# Mutating a minibinder against a response regulator

The surface this binder covers is mostly helical, with short stretches of loop, and lies chiefly in the C-terminal part of a response regulator transcription factor from Gammaproteobacteria. It mixes small alanine and threonine side chains with positively charged arginines and lysines. All the structures and binding changes described here are a computer model's predictions, and none has been measured.

Target sequence: MIHILIADDHPLFREAIRNATQRQFNDAQIGETGSLEESLDYLDQHPDLDLVLLDLNMPGMDGLNGIVTLRNTHPDVAVVVLSAEENKNVVLQSMAYGAVGFITKSMPRENIIDAIKQVLDGQAFLPPDIIRQSETSGNRRPDHAIPSEVISSLTRRQLLVFERMAKGESNKQIGYELKIAETTVKAHVSAILRKLNVQNRMKAVLCAAAIDFDHYLHRSR

Starting minibinder, 92 residues: SEELRRRVLEQLRDIYKDFVKDLRNVAAEVGVKKARKLAKQFIKEGKKIVKEGEKASVRKQRRLIKAMEDLMVESHEAIEAEEDKAEAADSN

Backbone model:
């Protein structure tokens, strides 16, 4: 049984998502809140919560700082941001603060449900526009550079997992290709994020653009 | 609910099965006696986590799943460290 919180002060949108989620997940427990304070109280009372859909425009959010507050107090809950606005910097900052997904409220309901499924499976979700903008930018920001000694601290198998993460492969696909269980991949991904000192998978993928994996894996001299 | 407890416990058991299978494969690939000995030790630790989950609430079972995932990482890193030592010895 899945337990989801919809934290949004827009009643019509909340109702639409509740109905779509309940239809897709017949046994789901779905909570609703309209402010950050209500959401924190809900999380305190429901330690079995799997996912929060967190609107950035709620009372008490203070911009993106509400993400940090929620992550610091309940680090085992997946946070998917809901926003009416899509801005590359807001998406990237949400991920840097520990969100595992970002959904615009204008997305079709079916795509929102698919994003929920991906996050519950341990994958991140980003809008396609942000992925394309990342590719066309080409240049990395200097503050995303990863020291070579950190990359060298990854085991060979962690490097192989990280390389495939950087290509956008799911944990399931990585497990298939490396002939290990998806749960083992998930554990390695968590360890990689910790060693890289990044808050989420998408930050790691963005940082990986400058990494010469063939060098660290000794594939070509 | 008891049905939820049973499902989460089965999830923990399935993760343990994956853990055992993957760790044995890695230890066999490394081929060093110490790697196999470490693998056996880590598998025993994982079994204790599963046993603890059999009596646990759903909340505790979810924490034990996290602990199993952490053990998976720790064990693979320890086994790969033995592989690195063996490769260094062969290079010298």
């Amino acid at each position: 049984m899945i337990h989801i919180l919809i934290a949004d002060d827009h009643p019509l949108f909340r109702e639409a998502i509740r109905n779509a989620t309940q239809r897709q997940f017949n046994d789901a427990q779905i909570g609703e809140t309209g402010s950050l304070e209500e959401s924190l109280d809900y999380l305190d009372q429901h330690p079995d919560l799997d996912l929060v859909l967190l609107d950035l425009n709620m009372p008490g959010m203070d911009g993106l700082n509400g993400i940090v507050t929620l992550r610091n107090t309940h680090p085992d809950v997946a946070v998917v941001v809901l926003s009416a606005e899509e801005n590359k910097n807001v998406v990237l900052q949400s991920m840097a603060y520990g969100a595992v997904g970002f959904i615009t409220k204008s997305m079709p309901r079916e795509n929102i449900i698919d994003a929920i499924k991906q996050v519950l499976d341990g994958q991140a979700f980003l809008p396609p526009d942000i992925i394309r903008q990342s590719e066309t930018s080409g240049n990395r920001r200097p503050d995303h550079a990863i020291p070579s000694e950190v990359i060298s601290s990854l085991t060979r198998r962690q490097l192989l997992v990280f390389e495939r993460m950087a290509k956008g492969e799911s944990n399931k696909q990585i497990g298939y290709e490396l002939k290990i269980a998806e749960t083992t991949v998930k554990a390695h991904v968590s360890a990689i994020l910790r060693k890289l000192n990044v808050q989420n998978r998408m930050k790691a993928v963005l940082c990986a653009a400058a990494i010469d994996f063939d060098h660290y894996l000794h594939r070509s001299r | 609910s008891e049905e939820l407890r049973r499902r989460v416990l089965e999830q923990l058991r399935d993760i343990y099965k994956d853990f055992v299978k993957d760790l044995r494969n890695v230890a066999a690939e490394v081929g060093v006696k110490k790697a196999r000995k470490l693998a056996k030790q880590f598998i025993k630790e994982g079994k204790k986590i599963v046993k603890e989950g059999e009596k646990a609430s759903v909340r505790k079972q979810r924490r034990l799943i996290k602990a199993m995932e952490d053990l998976m990482v720790e064990s693979h890193e320890a086994i790969e460290a033995e592989e690195d030592k063996a490769e260094a010895a062969d290079s010298n």

At the start, the binder meets the target with helices 1 and 3. Helix 1 lies along target residues I180, A181, T183 and T184 and extends to R157. Helix 3 covers the target helix from T184 to K195, along with the stretch from T155 to Q158. Each design adds one mutation to the best binder so far, called the incumbent, and is compared with it.

## L4E

Q: What happens when L4E puts a glutamate near the start of binder helix 1?

A: The design ranks worse than the incumbent. L4 has no consistent contact with the target in the starting complex, and the mutant cannot be placed reliably, so the contacts do not explain the loss. Leucine stays.

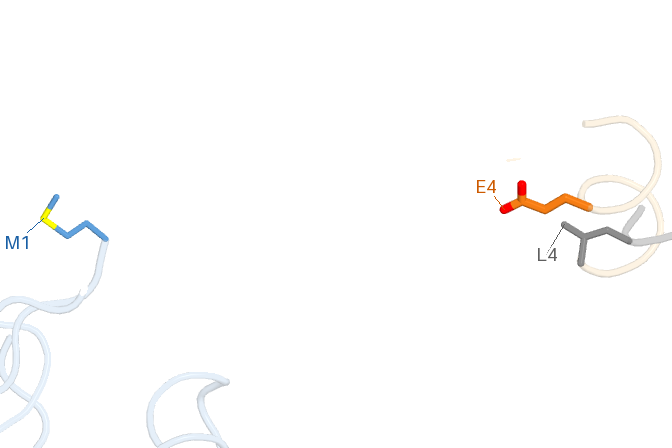
L4E is shown with target M1, with the old side chain in gray, the new one in orange and the target residue in blue. Throughout, dashed lines are the polar contacts of just the one model drawn; the description keeps to bonds found in a majority of the models.

## D22L

Q: How does the design fare when D22L replaces an aspartate in helix 1 with leucine?

A: It scores far below the incumbent and is dropped. Binder D22 rests against target I180 and hydrogen-bonds to T184 and the backbone of A181. Leucine is similarly branched, but its side chain cannot form hydrogen bonds. The mutant's position on the target is uncertain, though a plausible cost is that these polar groups lose their partner.

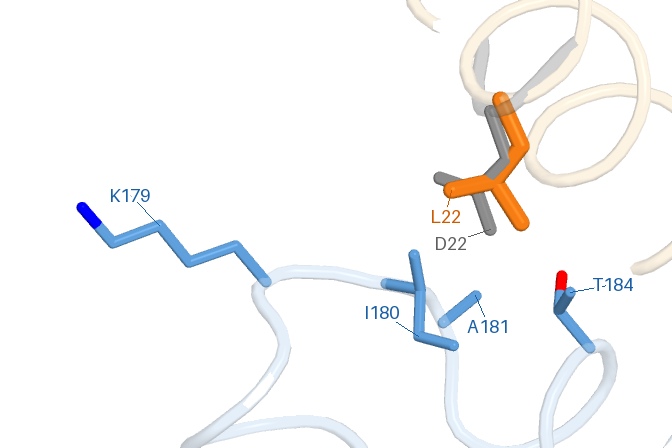
D22L is laid onto the earlier design's pose beside target K179, I180, A181 and T184.

## E80Y

Q: What does an aromatic ring in helix 3, introduced by E80Y, do to the complex?

A: It is predicted to destabilize the complex severely, so E80 remains. This glutamate lies against target T155 and R157, hydrogen-bonds to the backbone of R156 and R157, and forms a salt bridge with R157. No dependable arrangement emerges for the tyrosine mutant. A bulky, neutral ring probably cannot replace a carboxylate that serves backbone and side chain together.

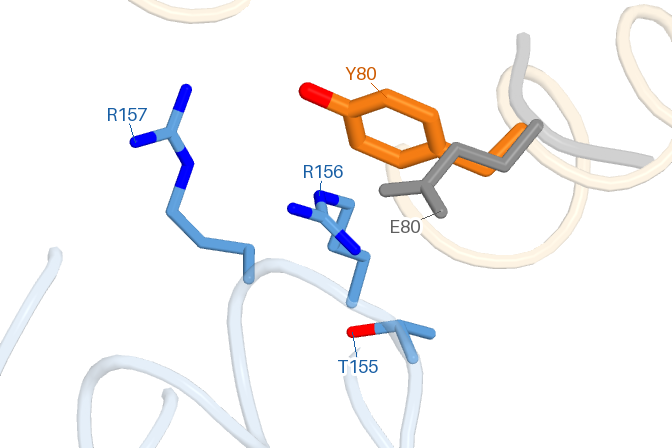
E80Y is shown with target T155, R156 and R157.

## E83K

Q: E83K reverses a charge one turn farther along helix 3. What is the effect?

A: The mutation is expected to hurt and is not kept. Binder E83 forms a salt bridge with target R157, whereas lysine would bring a positive charge toward that arginine. Repulsion is a reasonable inference, although the mutant complex is too uncertain to show it.

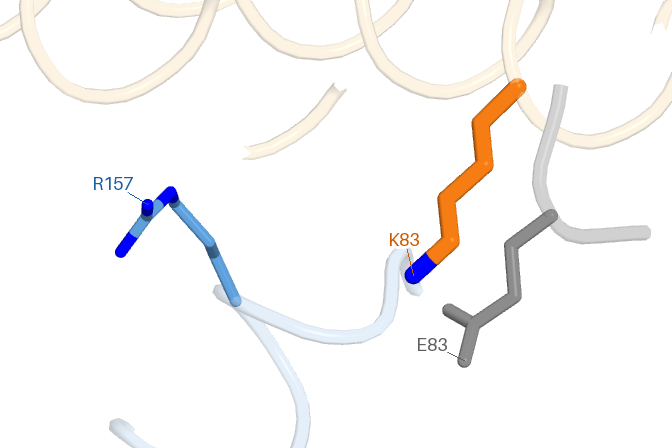
E83K appears beside target R157.

## M72I

Q: Where does the design rank when M72I exchanges one hydrophobic side chain for another in helix 3?

A: It ranks better and becomes the incumbent. Both methionine and isoleucine sit against target T184 and A187, so the gain involves no new partner. The shorter, branched isoleucine may fit these small residues more snugly, or give up less freedom of movement on binding.

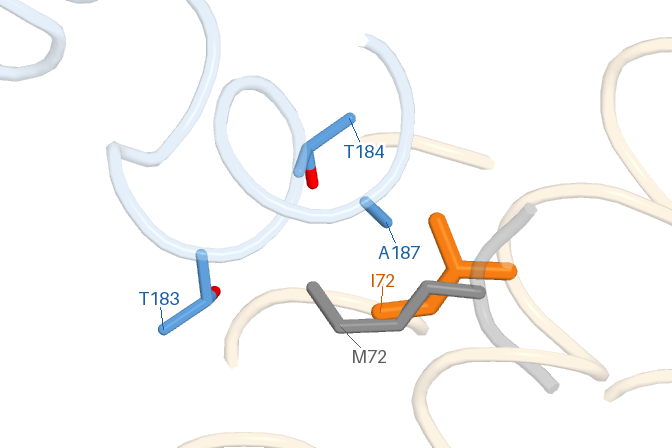
M72I is shown with target T183, T184 and A187.

## E69M

Q: With I72 in place, what follows when E69M turns a nearby glutamate into methionine?

A: The mutation is predicted to stabilize the complex and is carried forward. Binder E69 forms a salt bridge with target K186, while M69 lies against both K186 and A187. Lysine has a long hydrocarbon stem beneath its charge. Covering that stem and the neighboring alanine may be worth more than an ion pair that competes with water.

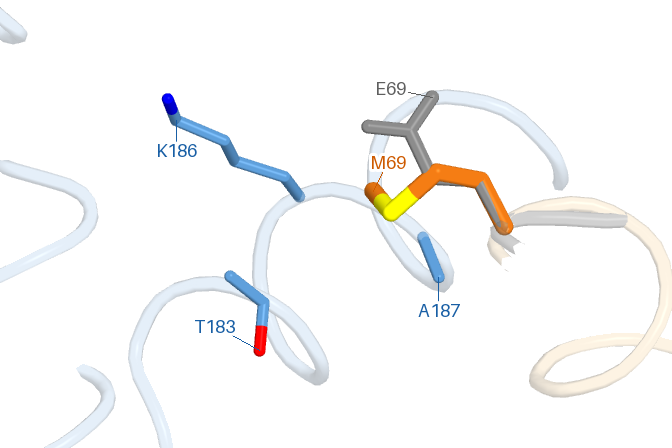
E69M is shown with target T183, K186 and A187, with the old binder laid onto the new pose.

## E83R

Q: How does arginine fare in helix 3 when E83R is added to M72I/E69M?

A: This design scores below the incumbent, which keeps E83. The salt bridge to target R157 disappears, and R83 finds no lasting partner. Binder E80 also loses its hydrogen bonds to target T155 and the backbone of R156 and R157. Together with E83K, this suggests that a positive charge suits the position poorly and can unsettle its neighbors.

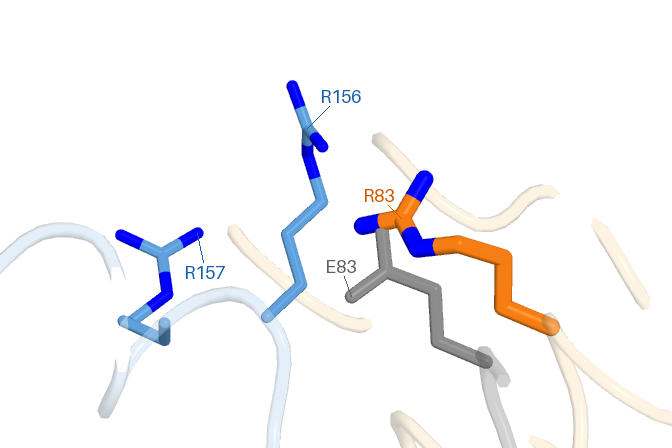
E83R is drawn alongside target R156 and R157.

## A28E

Q: Does adding a negative charge to helix 1 through A28E change the ranking?

A: The ranking is essentially unchanged. Neither alanine nor glutamate holds a contact with the target here, so the added charge seems to have nothing to pair with. The incumbent retains A28.

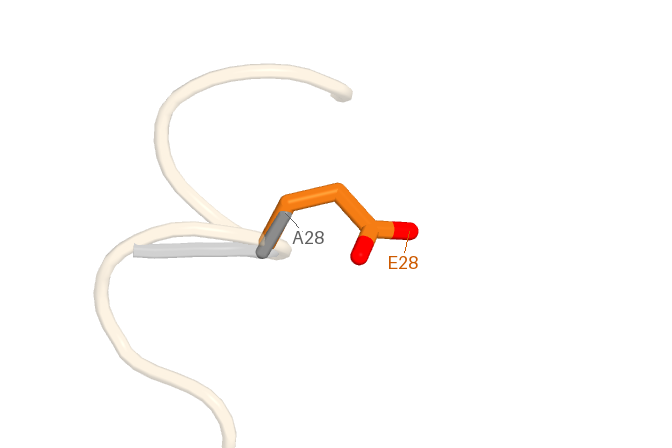
A28E is shown with no target residue close enough to be drawn.

## E87A

Q: What comes of E87A, which removes a negative charge near the end of helix 3?

A: The design scores about level with the incumbent and is not adopted. Position 87 makes no persistent target contact before or after the mutation, which probably explains why its charge is dispensable.

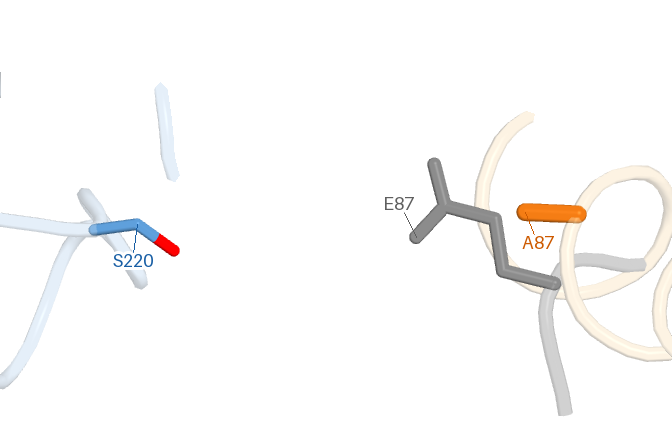
E87A is shown with target S220.

## D22S

Q: D22S places a small polar side chain in helix 1. How does it compare with aspartate?

A: Serine is expected to hurt greatly, and D22 stays. S22 still touches target I180 and hydrogen-bonds to T184 and the backbone of A181, and binder H76 even gains a contact with T184. The contacts alone therefore do not explain the drop. One possibility is that a short, neutral hydroxyl makes weaker bonds here than a well-placed carboxylate.

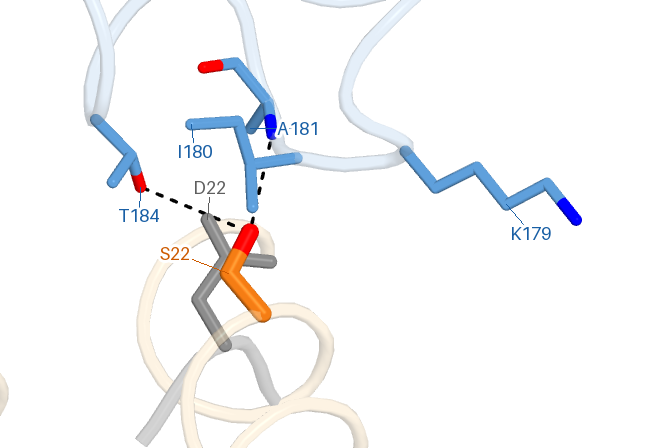
D22S appears with target K179, I180, A181 and T184.

## E29R

Q: What is predicted for E29R, a charge reversal in helix 1?

A: It is predicted to destabilize the complex and is set aside. Binder E29 forms a salt bridge with target R157, whereas R29 puts a like charge close to it. R157 also loses its contact with binder V26 and its salt bridges with E80 and E83. Repulsion at one position thus appears to disturb a network spanning both binder helices.

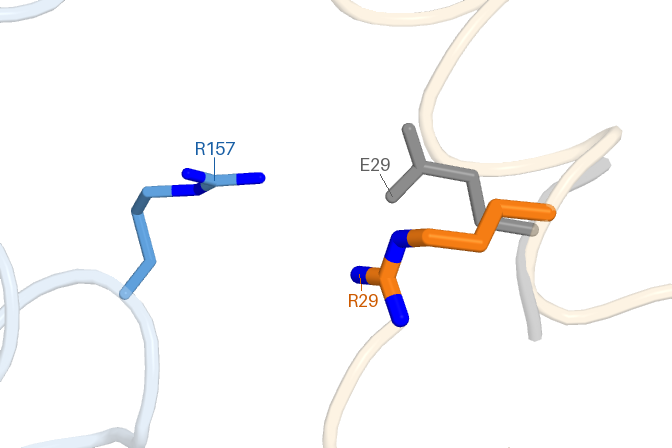
E29R is shown next to target R157.

## E87D

Q: What happens when E87D shortens a side chain in helix 3 but preserves its charge?

A: The design ranks about the same, and the incumbent stands. Aspartate, like glutamate, has no regular partner on the target here. Along with E87A, this suggests that neither length nor negative charge matters much at position 87.

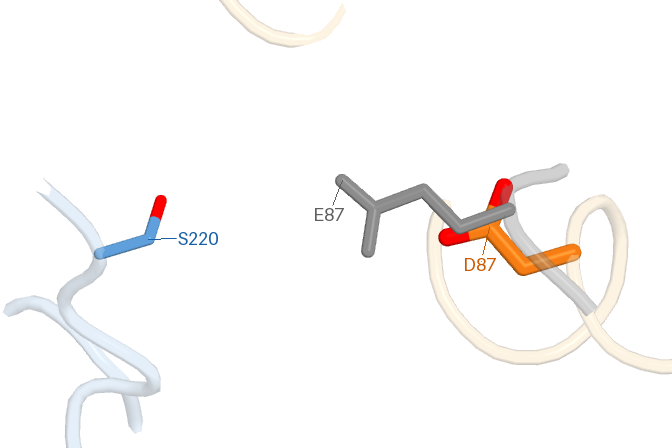
E87D is drawn with target S220.

## E80H

Q: How does the design score when E80H brings histidine into helix 3?

A: It scores far below the incumbent, so glutamate is retained. H80 still touches target T155, but it lacks the hydrogen bonds that E80 makes to T155 and the backbone of R156 and R157, as well as the salt bridge to R157. Binder V26 and E83 lose their hold on R157 too. As with tyrosine, the likely problem is the missing carboxylate, which may help position the arginine for its other partners.

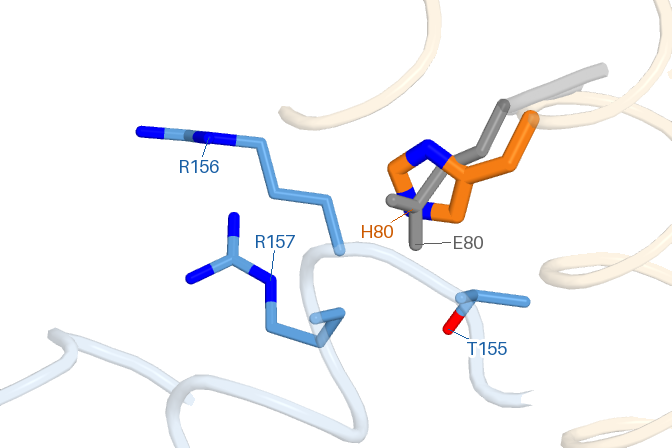
E80H is shown with target T155, R156 and R157.

## V26L

Q: V26L enlarges a hydrophobic side chain in helix 1 by one carbon. What is the result?

A: The mutation is expected to help, and M72I/E69M/V26L becomes the incumbent. Valine and leucine both lean against target R157. Leucine's longer reach may cover the arginine's hydrocarbon stem better, and leucine generally favors a helix more than valine does. The contacts do not distinguish between these explanations.

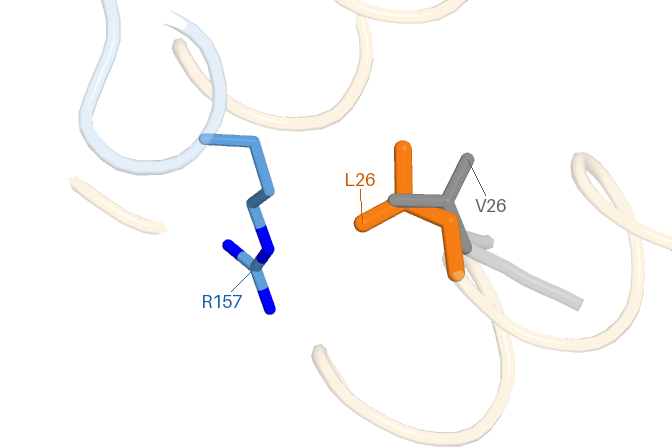
V26L appears beside target R157.

## I72V

Q: What does trimming one carbon from helix 3 with I72V do?

A: It is predicted to leave the stability of the complex about the same, and I72 is kept. Valine preserves the contacts with target T184 and A187, while binder D18 gains a hydrogen bond to T183 with no clear net benefit. Valine and isoleucine both branch close to the backbone, so that compact shape may matter more than the extra carbon.

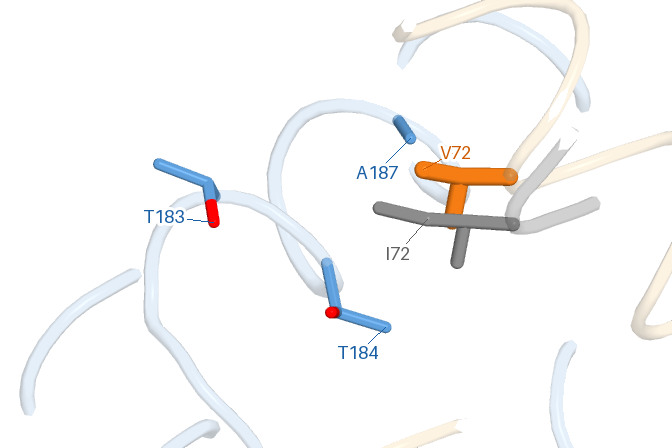
I72V is shown with target T183, T184 and A187.

## D22E

Q: D22E lengthens an acidic side chain in helix 1. Where does this design rank?

A: It ranks far worse, leaving the incumbent in place. E22 keeps the contact with target I180 and the hydrogen bonds to T184 and the A181 backbone, and it also presses against T184. No lost contact accounts for the result. Since the charge is unchanged, the longer side chain may have to strain to reach the same partners. Taken with leucine and serine, this points to a need for both aspartate's length and its carboxylate.

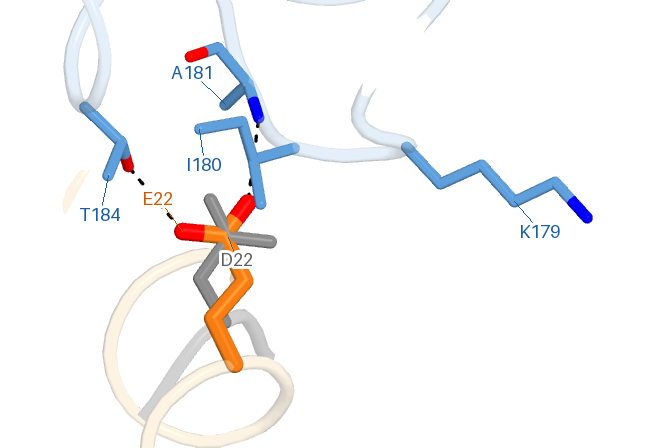
D22E is drawn with target K179, I180, A181 and T184.

## The final design: V26L/E69M/I72 in place of M72

The best design overall is V26L/E69M/M72I, which ranks far better than the start.

Final sequence: SEELRRRVLEQLRDIYKDFVKDLRNLAAEVGVKKARKLAKQFIKEGKKIVKEGEKASVRKQRRLIKAMMDLIVESHEAIEAEEDKAEAADSN

Its interface is predicted with confidence. On helix 1, I15 touches target T183 and D18 touches A181. On helix 3, V73 meets target A187 and A191, and H76 lies against H188. Binder E77 touches target T155, hydrogen-bonds to Q158 and forms a salt bridge with K195. None of these binder positions is varied, so their individual importance is untested.

The final model also reaches the target's N-terminal region. Binder L4 touches target D41, and binder R62 rests against L40 and forms a salt bridge with D44. The nearness of acidic D41 could bear on the L4E result, but that contact is not established in the starting complex.

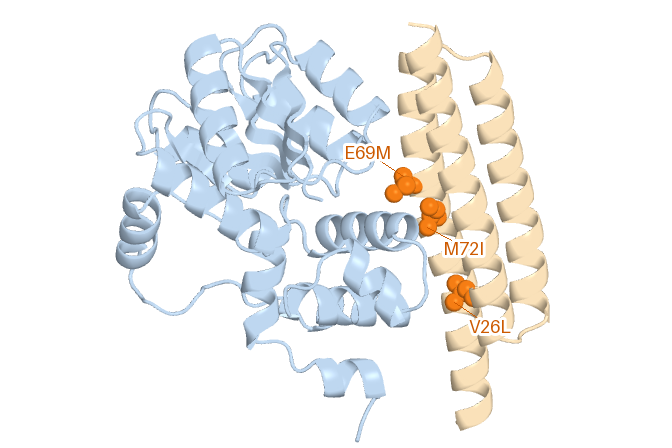
The whole final complex is shown with the target in pale blue, the binder in pale orange and the side chains that differ from the start as orange spheres.

## What this target wants from a binder

The predictions favor acidic anchors at binder positions 22 and 80, each bonded to the target's backbone. Position 22 calls for aspartate at target A181 and T184, since leucine, serine and even glutamate carry large predicted penalties. Position 80 calls for glutamate at target T155 to R157, where tyrosine and histidine both rank far worse.

Around target R157, the models prefer further negative charge from binder E29 and E83, with leucine at position 26 lying against the arginine. Along target T184, K186 and A187, they favor hydrophobic side chains: methionine at binder position 69, and isoleucine or valine at 72.

Binder positions 28 and 87 are indifferent to the mutations tried. The changes to avoid, according to the predictions, are glutamate in place of L4, positive charge at 29 or 83 and, above all, replacement of D22 or E80.